# Side-chain chemistry at a helical interface with a bacterial methyltransferase protein

A site that mixes greasy and polar groups poses a chemical problem: a binder must cover the former while replacing the water that satisfied the latter. The target here, an N6 adenine-specific DNA methyltransferase N-terminal domain-containing protein from Bacillota, presented such a mixture across its helices and loops. Structures and effects on binding were all computed, and none was measured.

Target sequence: MAKRKSAVKNGNGDLEFANRLWSAANRLRGTGEVAEYKHIILGLLFLKYLTDAFENRHRFLTRAVTDPANTEYYVKEASAEYIASVAEDKDEYLAANIFWIPPQARWSFLLANTHQPHLGRLIDEAMAAIEKENPKQLRGVLPKIYARAAIPAQTLGETAEPLFGG

Starting minibinder, 75 residues: NEEEEEEEERRLKRKFDELFGELLRLILEMSPDNPHKQDFMVKLFRITMKLMKGGNTRELVEEMKRLLEEFKRHQ

The predicted pose of the binder on its target:
């Protein structure tokens, strides 16, 4: 008899992945670059957390507009353009106390560029863009160390890619 | 002396790392629907960023301890 695949994986996967990254950073203790690697990993972890929260709300809004049971958001025969206009409305995130993630900071954009030699600059720009859009809570919270990090851009991309299931 | 200060700093950073790992695990285990989850995550990373920028390690360990106590009151 085939076992049913679990539908609830996101929370456990995120925790397991975060623990693996934190453990890897701690195992680098004793090299001359341990502190920098830890900072790189922690910044990517926080970026993943912020972008996951945004993407969860984005998916909720997209589905809610097409779900007749959702009386707050449902619109009969909503066009793709209307659905996008709801999911890209910054106020829908502010009202839910979820940070707005502008397009250049979204993980799909960063993941599409993991092979680029300037990935570190793109990550720093993403961090700055998030802070600019959410200054009350996030000013000064996000690291901007990736353009000058002491690891190659390819390694940075290989470090970031597993965070997002890609 | 310099050796004693460096040893104490290493001890404090190990304590910080321990508190960070514990808090991160607890916060990630919170329901996504919990309105406090994001707030705790931001506070955790704000303290951590201060350490990355060279803040006083002893003071930041105490901030982490207070954050953990605050978390326990919300459970």
């Amino acid at each position: 008899m085939a076992k049913r695949k679990s539908a609830v994986k996101n929370g456990n996967g995120d925790l397991e992945f975060a623990n693996r990254l934190w453990s890897a950073a701690n195992r680098l203790r004793g090299t001359g670059e341990v502190a920098e690697y830890k900072h790189i990993i922690l910044g990517l972890l926080f970026l993943k957390y912020l972008t996951d929260a945004f993407e969860n709300r984005h998916r909720f809004l997209t589905r809610a507009v097409t779900d007749p049971a959702n009386t707050e958001y449902y619109v009969k025969e909503a066009s793709a353009e209307y659905i996008a206009s709801v999911a890209e409305d910054k106020d829908e995130y502010l009202a839910a106390n979820i940070f707005w993630i502008p397009p250049q900071a979204r993980w799909s954009f960063l993941l599409a560029n993991t092979h680029q030699p300037h990935l570190g600059r793109l990550i720093d720009e993403a961090m700055a863009a998030i802070e600019k859009e959410n200054p009350k809570q996030l000013r000064g919270v996000l690291p901007k160390i990736y353009a000058r990090a002491a690891i190659p851009a390819q390694t940075l991309g290989e470090t970031a890619e597993p965070l997002f299931g890609g | 002396n310099e050796e004693e200060e460096e040893e104490e700093e290493r001890r404090l950073k190990r304590k910080f790392d321990e508190l960070f790992g514990e808090l991160l695990r607890l916060i990630l285990e919170m329901s996504p629907d919990n309105p406090h989850k994001q707030d705790f995550m931001v506070k955790l990373f704000r303290i951590t960023m201060k350490l990355m920028k060279g803040g006083n390690t002893r003071e930041l360990v105490e901030e982490m301890k207070r954050l953990l106590e605050e978390f326990k009151r919300h459970q």

Each design was made from, and compared with, the best so far, called the reference. Substitutions always refer to the binder.

## 1. V42I and M52V

Both positions lay in binder helix 2, where V42 rested against target F99 and L138, and M52 against target H39. The pair was computed to be strongly unfavorable. I42 additionally reached target F46, and V52 target K38, but the binder shifted. Isoleucine may have crowded a snug site, or valine may have been too short to replace methionine.

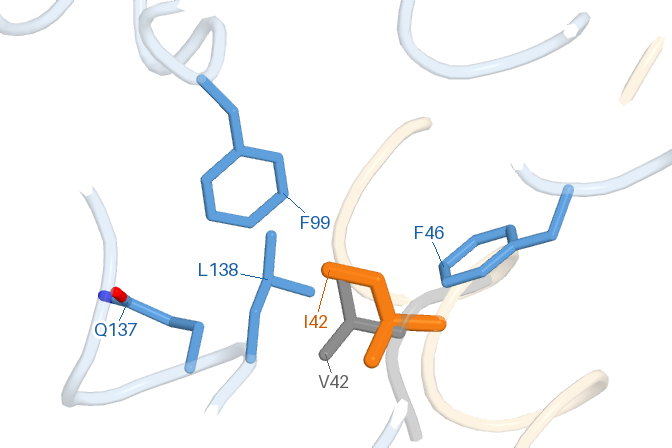
V42I is shown with target F46, F99 and L138, the old side chain in gray, the new in orange and target residues in blue. These views use one predicted model apiece and draw its polar contacts as dashes; only those that persist from model to model count as bonds in the text.

## 2. R14L and Q38E

R14, in helix 1, grazed target R29, while Q38, in helix 2, hydrogen-bonded to the target's N97 backbone and leaned on its F99. These substitutions were expected to hurt considerably. L14 had no lasting contact, and E38 bonded to target Y49 instead of N97. Unlike an amide, a carboxylate cannot donate a hydrogen bond to a backbone carbonyl, which may explain the loss.

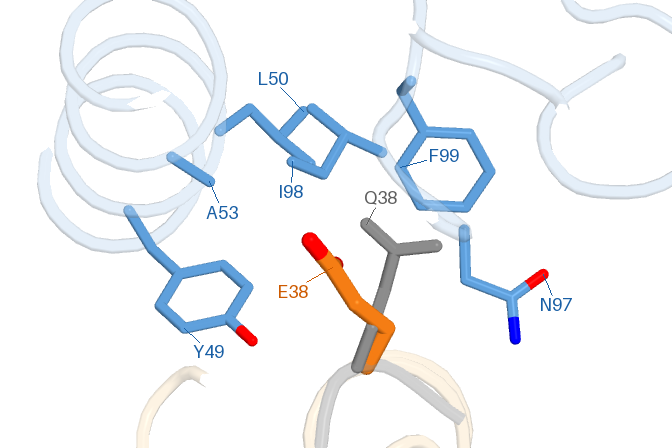
Q38E is shown with target Y49, N97 and F99.

## 3. M52N and K53Y

M52 lay against target H39, and its neighbor K53 brushed target G140. The computed effect was unfavorable. N52 formed a hydrogen bond to H39, while Y53 only skimmed target G140, L142 and P143. The new bond perhaps failed to repay the loss of methionine's nonpolar surface.

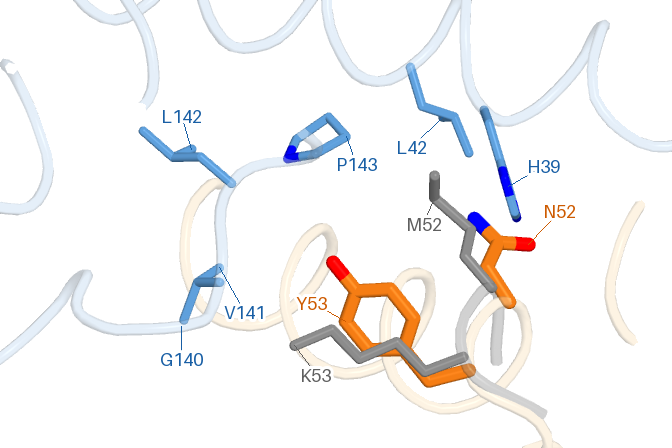
M52N and K53Y appear beside target H39, G140, L142 and P143.

## 4. K37F, Q38F and V42F

Three phenylalanines entered helix 2, replacing K37, which grazed target Y49, Q38, which bonded to the target's N97 backbone, and V42, which met target F99 and L138. The combination was expected to hurt severely. No reliable binding arrangement emerged, so new contacts could not be assigned. Overcrowding and loss of the amide were both plausible causes.

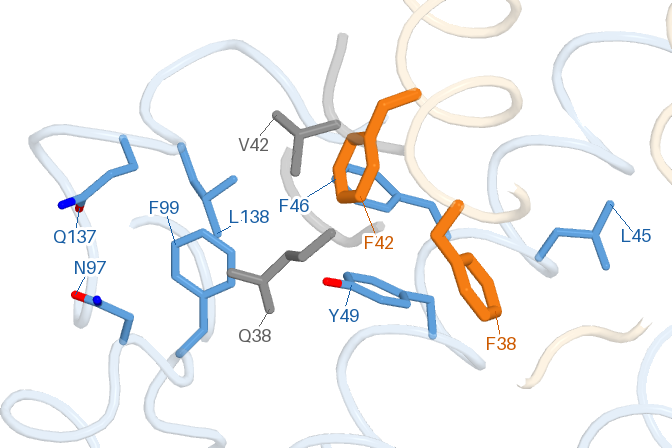
V42F and Q38F are drawn with target Y49, N97, F99 and L138.

## 5. P35T, T48V and M52S

The loop residue P35 lightly touched target N97; in helix 2, T48 grazed target L42 and M52 contacted target H39. Together the substitutions were computed to be unfavorable. T35 had no stable partner, V48 made only glancing contacts, and S52 still met H39. Every design that shortened residue 52 had fared worse, suggesting a need for bulk, although none changed it alone.

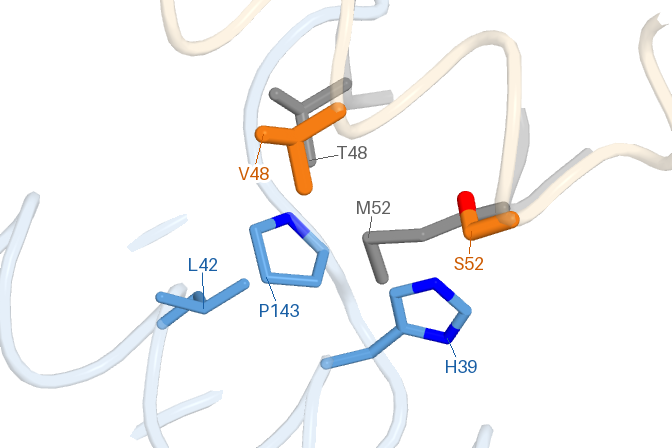
M52S and T48V are shown near target H39 and L42.

## 6. K13R, Q38N and M52Y

K13, in helix 1, had no steady partner, Q38 bonded to the target's N97 backbone, and M52 met target H39. This set was expected to help, and it became the reference.

R13 only brushed target A35. N38 kept the backbone bond and added one to target Y49, while Y52 spread across target A35, K38, H39 and L42. The binder shifted, bringing its F45 against target V141, L142 and P143. The broad ring and the better-satisfied amide could each have contributed.

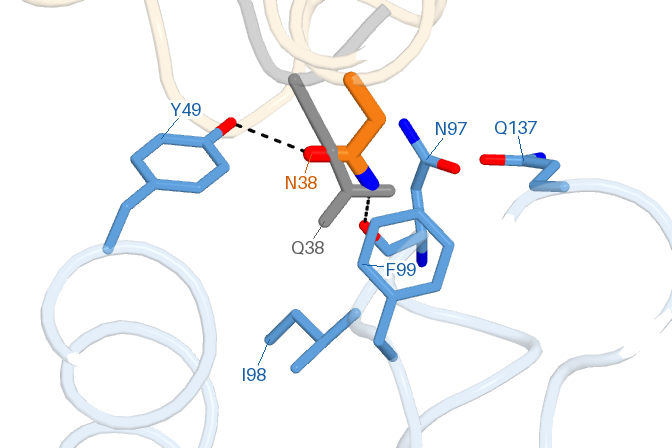
Q38N is shown with target Y49, N97 and F99.

## 7. D39E and K65E

Neither D39 in helix 2 nor K65 in helix 3 touched the target consistently. The computed effect was neutral, and the reference stood. Both glutamates also lacked steady partners, which probably explained why even a charge reversal was tolerated.

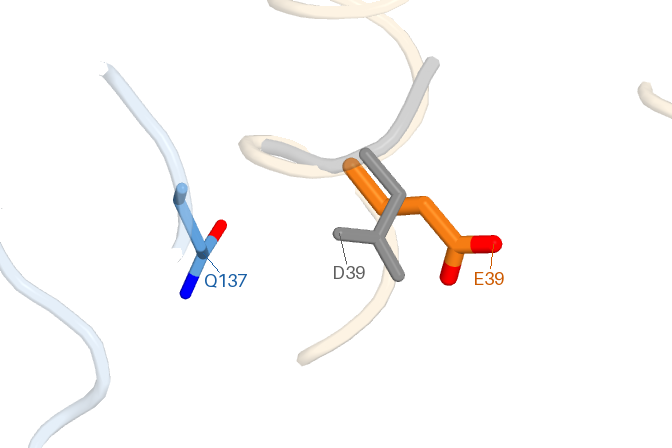
D39E is drawn near target Q137.

## 8. N38S, M41L and F45L

Along helix 2, N38 bonded to target Y49 and the N97 backbone, M41 lay against target F46 and Y49, and F45 covered target L42, G43, F46 and V141 to P143. The substitutions were computed to be highly unfavorable. The leucines kept most of those partners, but S38 lost both hydrogen bonds, and the shifted binder's Y52 left target K38 and L42. Serine was probably too short to bridge the polar groups, though the leucines may also have fitted less closely.

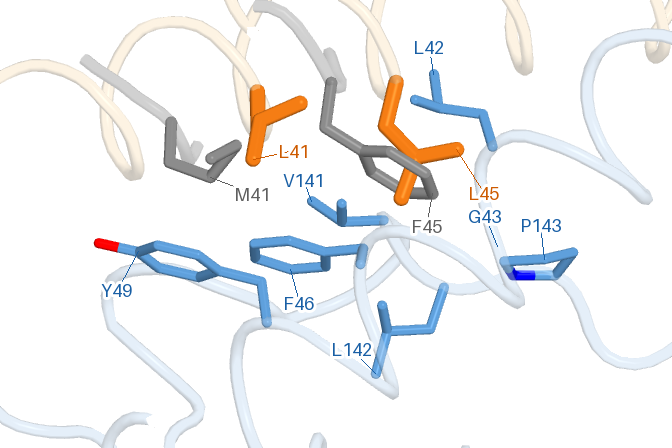
F45L and M41L appear with target L42, F46, Y49 and V141.

## 9. F20H, L28F and N38Q

In helix 1, F20 contacted target L42, and L28 met target D14 and Y49; N38 held its bonds to target Y49 and N97. The changes were expected to hurt. H20 touched target W22 and L42, F28 lay against target L15 and Y49, and Q38 bonded to the N97 and F99 backbones but no longer to Y49. Placing a polar imidazole against leucine was one possible cost.

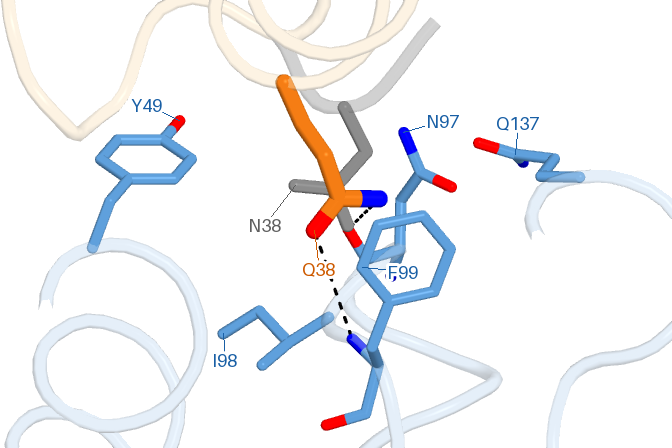
N38Q is shown with target Y49, N97 and F99.

## 10. F45R and Y52F

F45 sat between the target's L42–F46 helical segment and its V141 loop, and Y52 covered target A35, K38, H39 and L42. The pair was computed to make little difference and was not kept. In a shifted pose, R45 lay along F46 and V141 and bonded to the V141 backbone, while F52 retained all but A35. Arginine's aliphatic stem and new bond may have compensated for the ring, and the hydroxyl at 52 seemed dispensable.

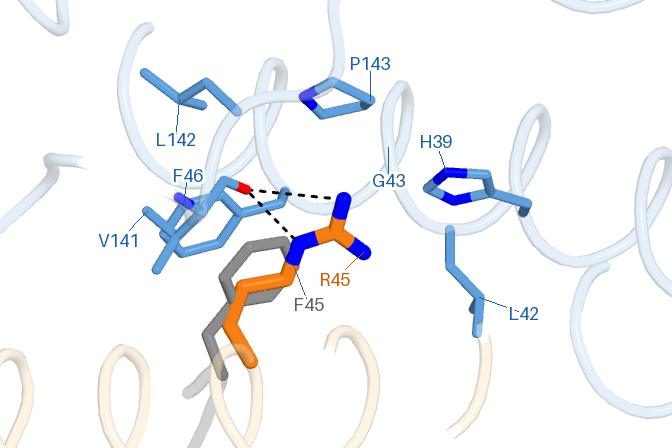
F45R is drawn with target L42, F46 and V141.

## 11. L28Y and M49A

L28 contacted target D14 and Y49, while M49, in helix 2, lay against target H39, L42 and P143. The result was computed to be favorable, and both substitutions were carried forward.

Y28 met target L15 and Y49, whereas A49 just skimmed target G140 and V141. As the binder moved, its F20 reached target W22 and its R46 bonded to the target's R139 backbone, although its F45 left the V141 loop. Removing methionine's bulk may have let the helices settle differently, but the two effects were not separated.

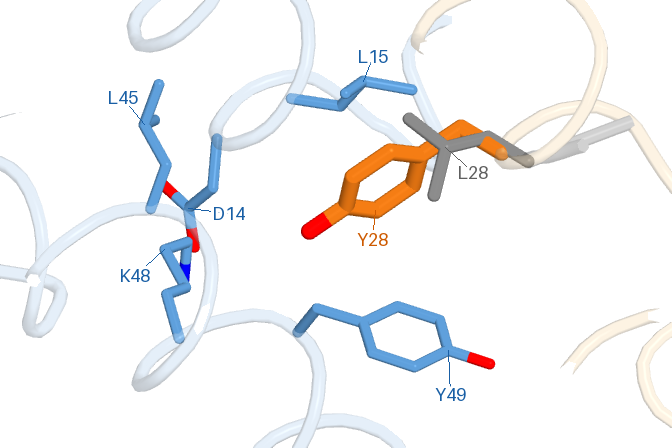
L28Y is shown with target D14, L15 and Y49.

## 12. G21M and T48Q

G21, in helix 1, scarcely reached target W22, and T48 rested against target L42. These substitutions were expected to help, and the design became the reference. M21 lay against W22 and binder Y28 gained target L45, while Q48 only grazed target H39 and L42. Methionine suits an indole surface, and both new residues favor helices more than those they replaced, so either packing or helix stability might have been responsible.

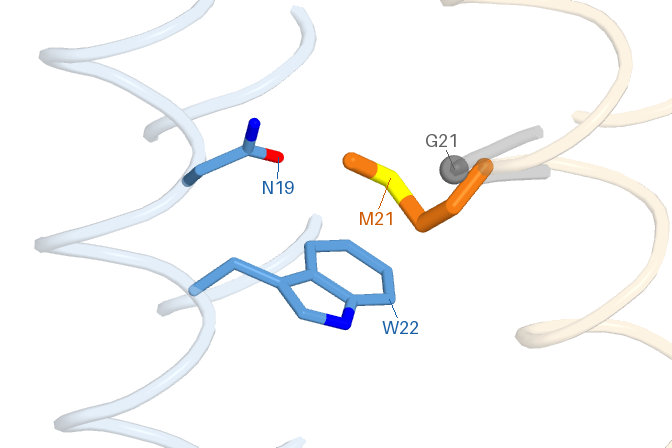
G21M appears beside target N19 and W22.

## 13. L24T and Y28F

One helical turn apart, L24 and Y28 both contacted target L45, with Y28 also meeting target G11, L15 and Y49. A strongly unfavorable effect was computed. T24 lost L45 and only brushed L15, while F28 kept just G11 and L45. The smaller, polar threonine probably weakened a hydrophobic cluster, though the ring's reduced contact may have added to the cost.

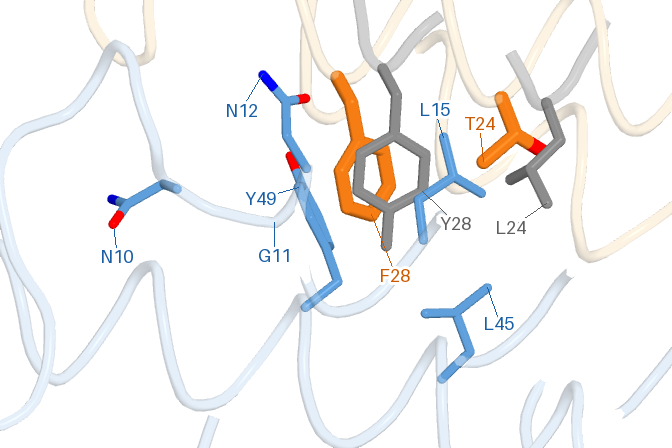
Y28F and L24T are shown with target G11, L15, L45 and Y49.

## 14. M21G and N38Q

M21 lay against target W22, and N38 bonded to target Y49 and the N97 backbone. Restoring the starting residues was expected neither to help nor to hurt, so the reference remained. G21 had no steady contact, while Q38 kept the N97 bond and touched target F99. Unless the effects canceled, either amide served, and the W22 contact alone did not explain the gain in design 12.

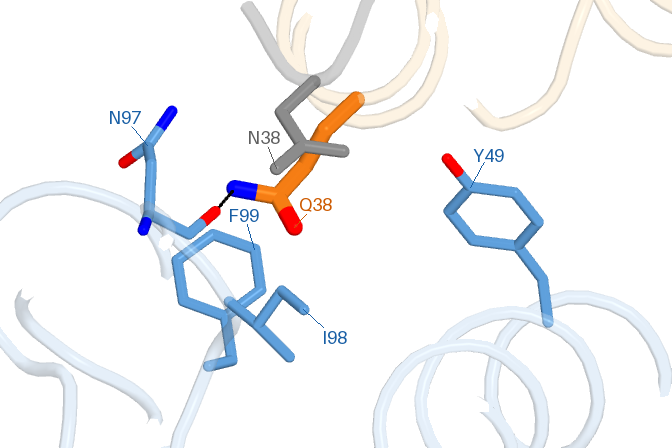
N38Q is drawn among target Y49, N97 and F99.

## 15. E18K and Y28L

In helix 1, E18 had no lasting partner, whereas Y28 touched target G11, L15, L45 and Y49. The computed outcome was essentially unchanged, and neither substitution was retained. K18 also stayed free, and L28 met target D14 and Y49. Tyrosine thus appeared unnecessary here, pointing tentatively to M49A for the gain in design 11 and to L24T for the loss in design 13.

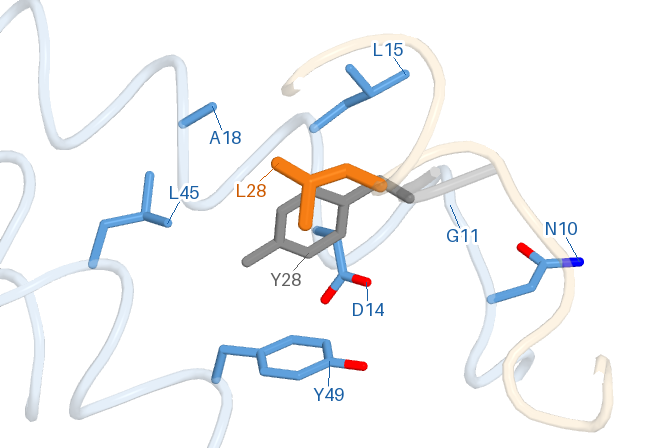
Y28L is shown with target D14, L15, L45 and Y49.

## 16. M21R, L24D and F45V

M21 contacted target W22, L24 target L45, and F45 target L42 and F46. Replacing them was expected to hurt greatly. The prediction gave no dependable pose from which to read contacts. Aspartate would put a charge against leucine, and valine would leave much of the ring's space empty; either could have disrupted the interface.

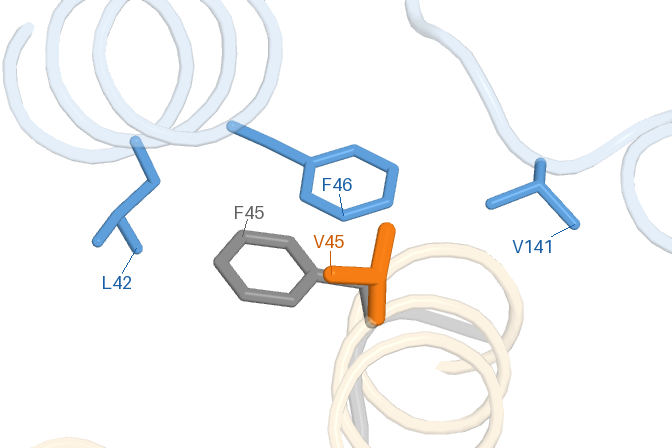
F45V is drawn with target L42, F46 and V141.

## The preferred design and the demands of the site

Design 12 was the best overall, carrying K13R, G21M, L28Y, Q38N, T48Q, M49A and M52Y. Its interface was confidently modelled, and it was predicted to bind far better than the start.

Final sequence: NEEEEEEEERRLRRKFDELFMELLRLIYEMSPDNPHKNDFMVKLFRIQAKLYKGGNTRELVEEMKRLLEEFKRHQ

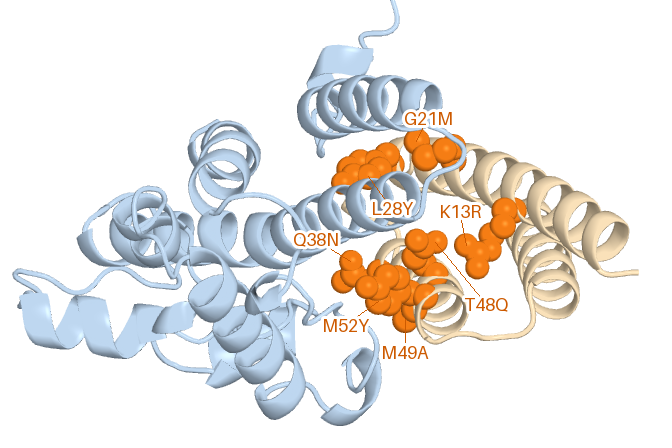
The final complex shows the target in pale blue, the binder in pale orange and the side chains that differ from the start as orange spheres.

Because substitutions came in groups, the preferences at individual positions remained inferences. The predictions favored a nonpolar core, with binder F20, L24, M41, V42 and F45 covering target L42, L45, F46, Y49, F99 and L138. Position 28 accepted leucine or tyrosine, and position 45 tolerated arginine in one combination. They also favored an amide at 38 to bond to the target's N97 backbone, an aromatic ring at 52 against target H39, and probably a small residue at 49. Binder D17, salt-bridged to target K38, and R46, bonded to the target's Q137 and R139 backbone, supplied polar contacts but were never varied.

The predictions disfavored designs with polar residues at 20 or 24, anything larger than valine at 42, shorter aliphatic side chains at 45, short residues at 52, or loss of the amide at 38. Charge and surface changes were tolerated at 18, 39 and 65, which had no steady contact with the target.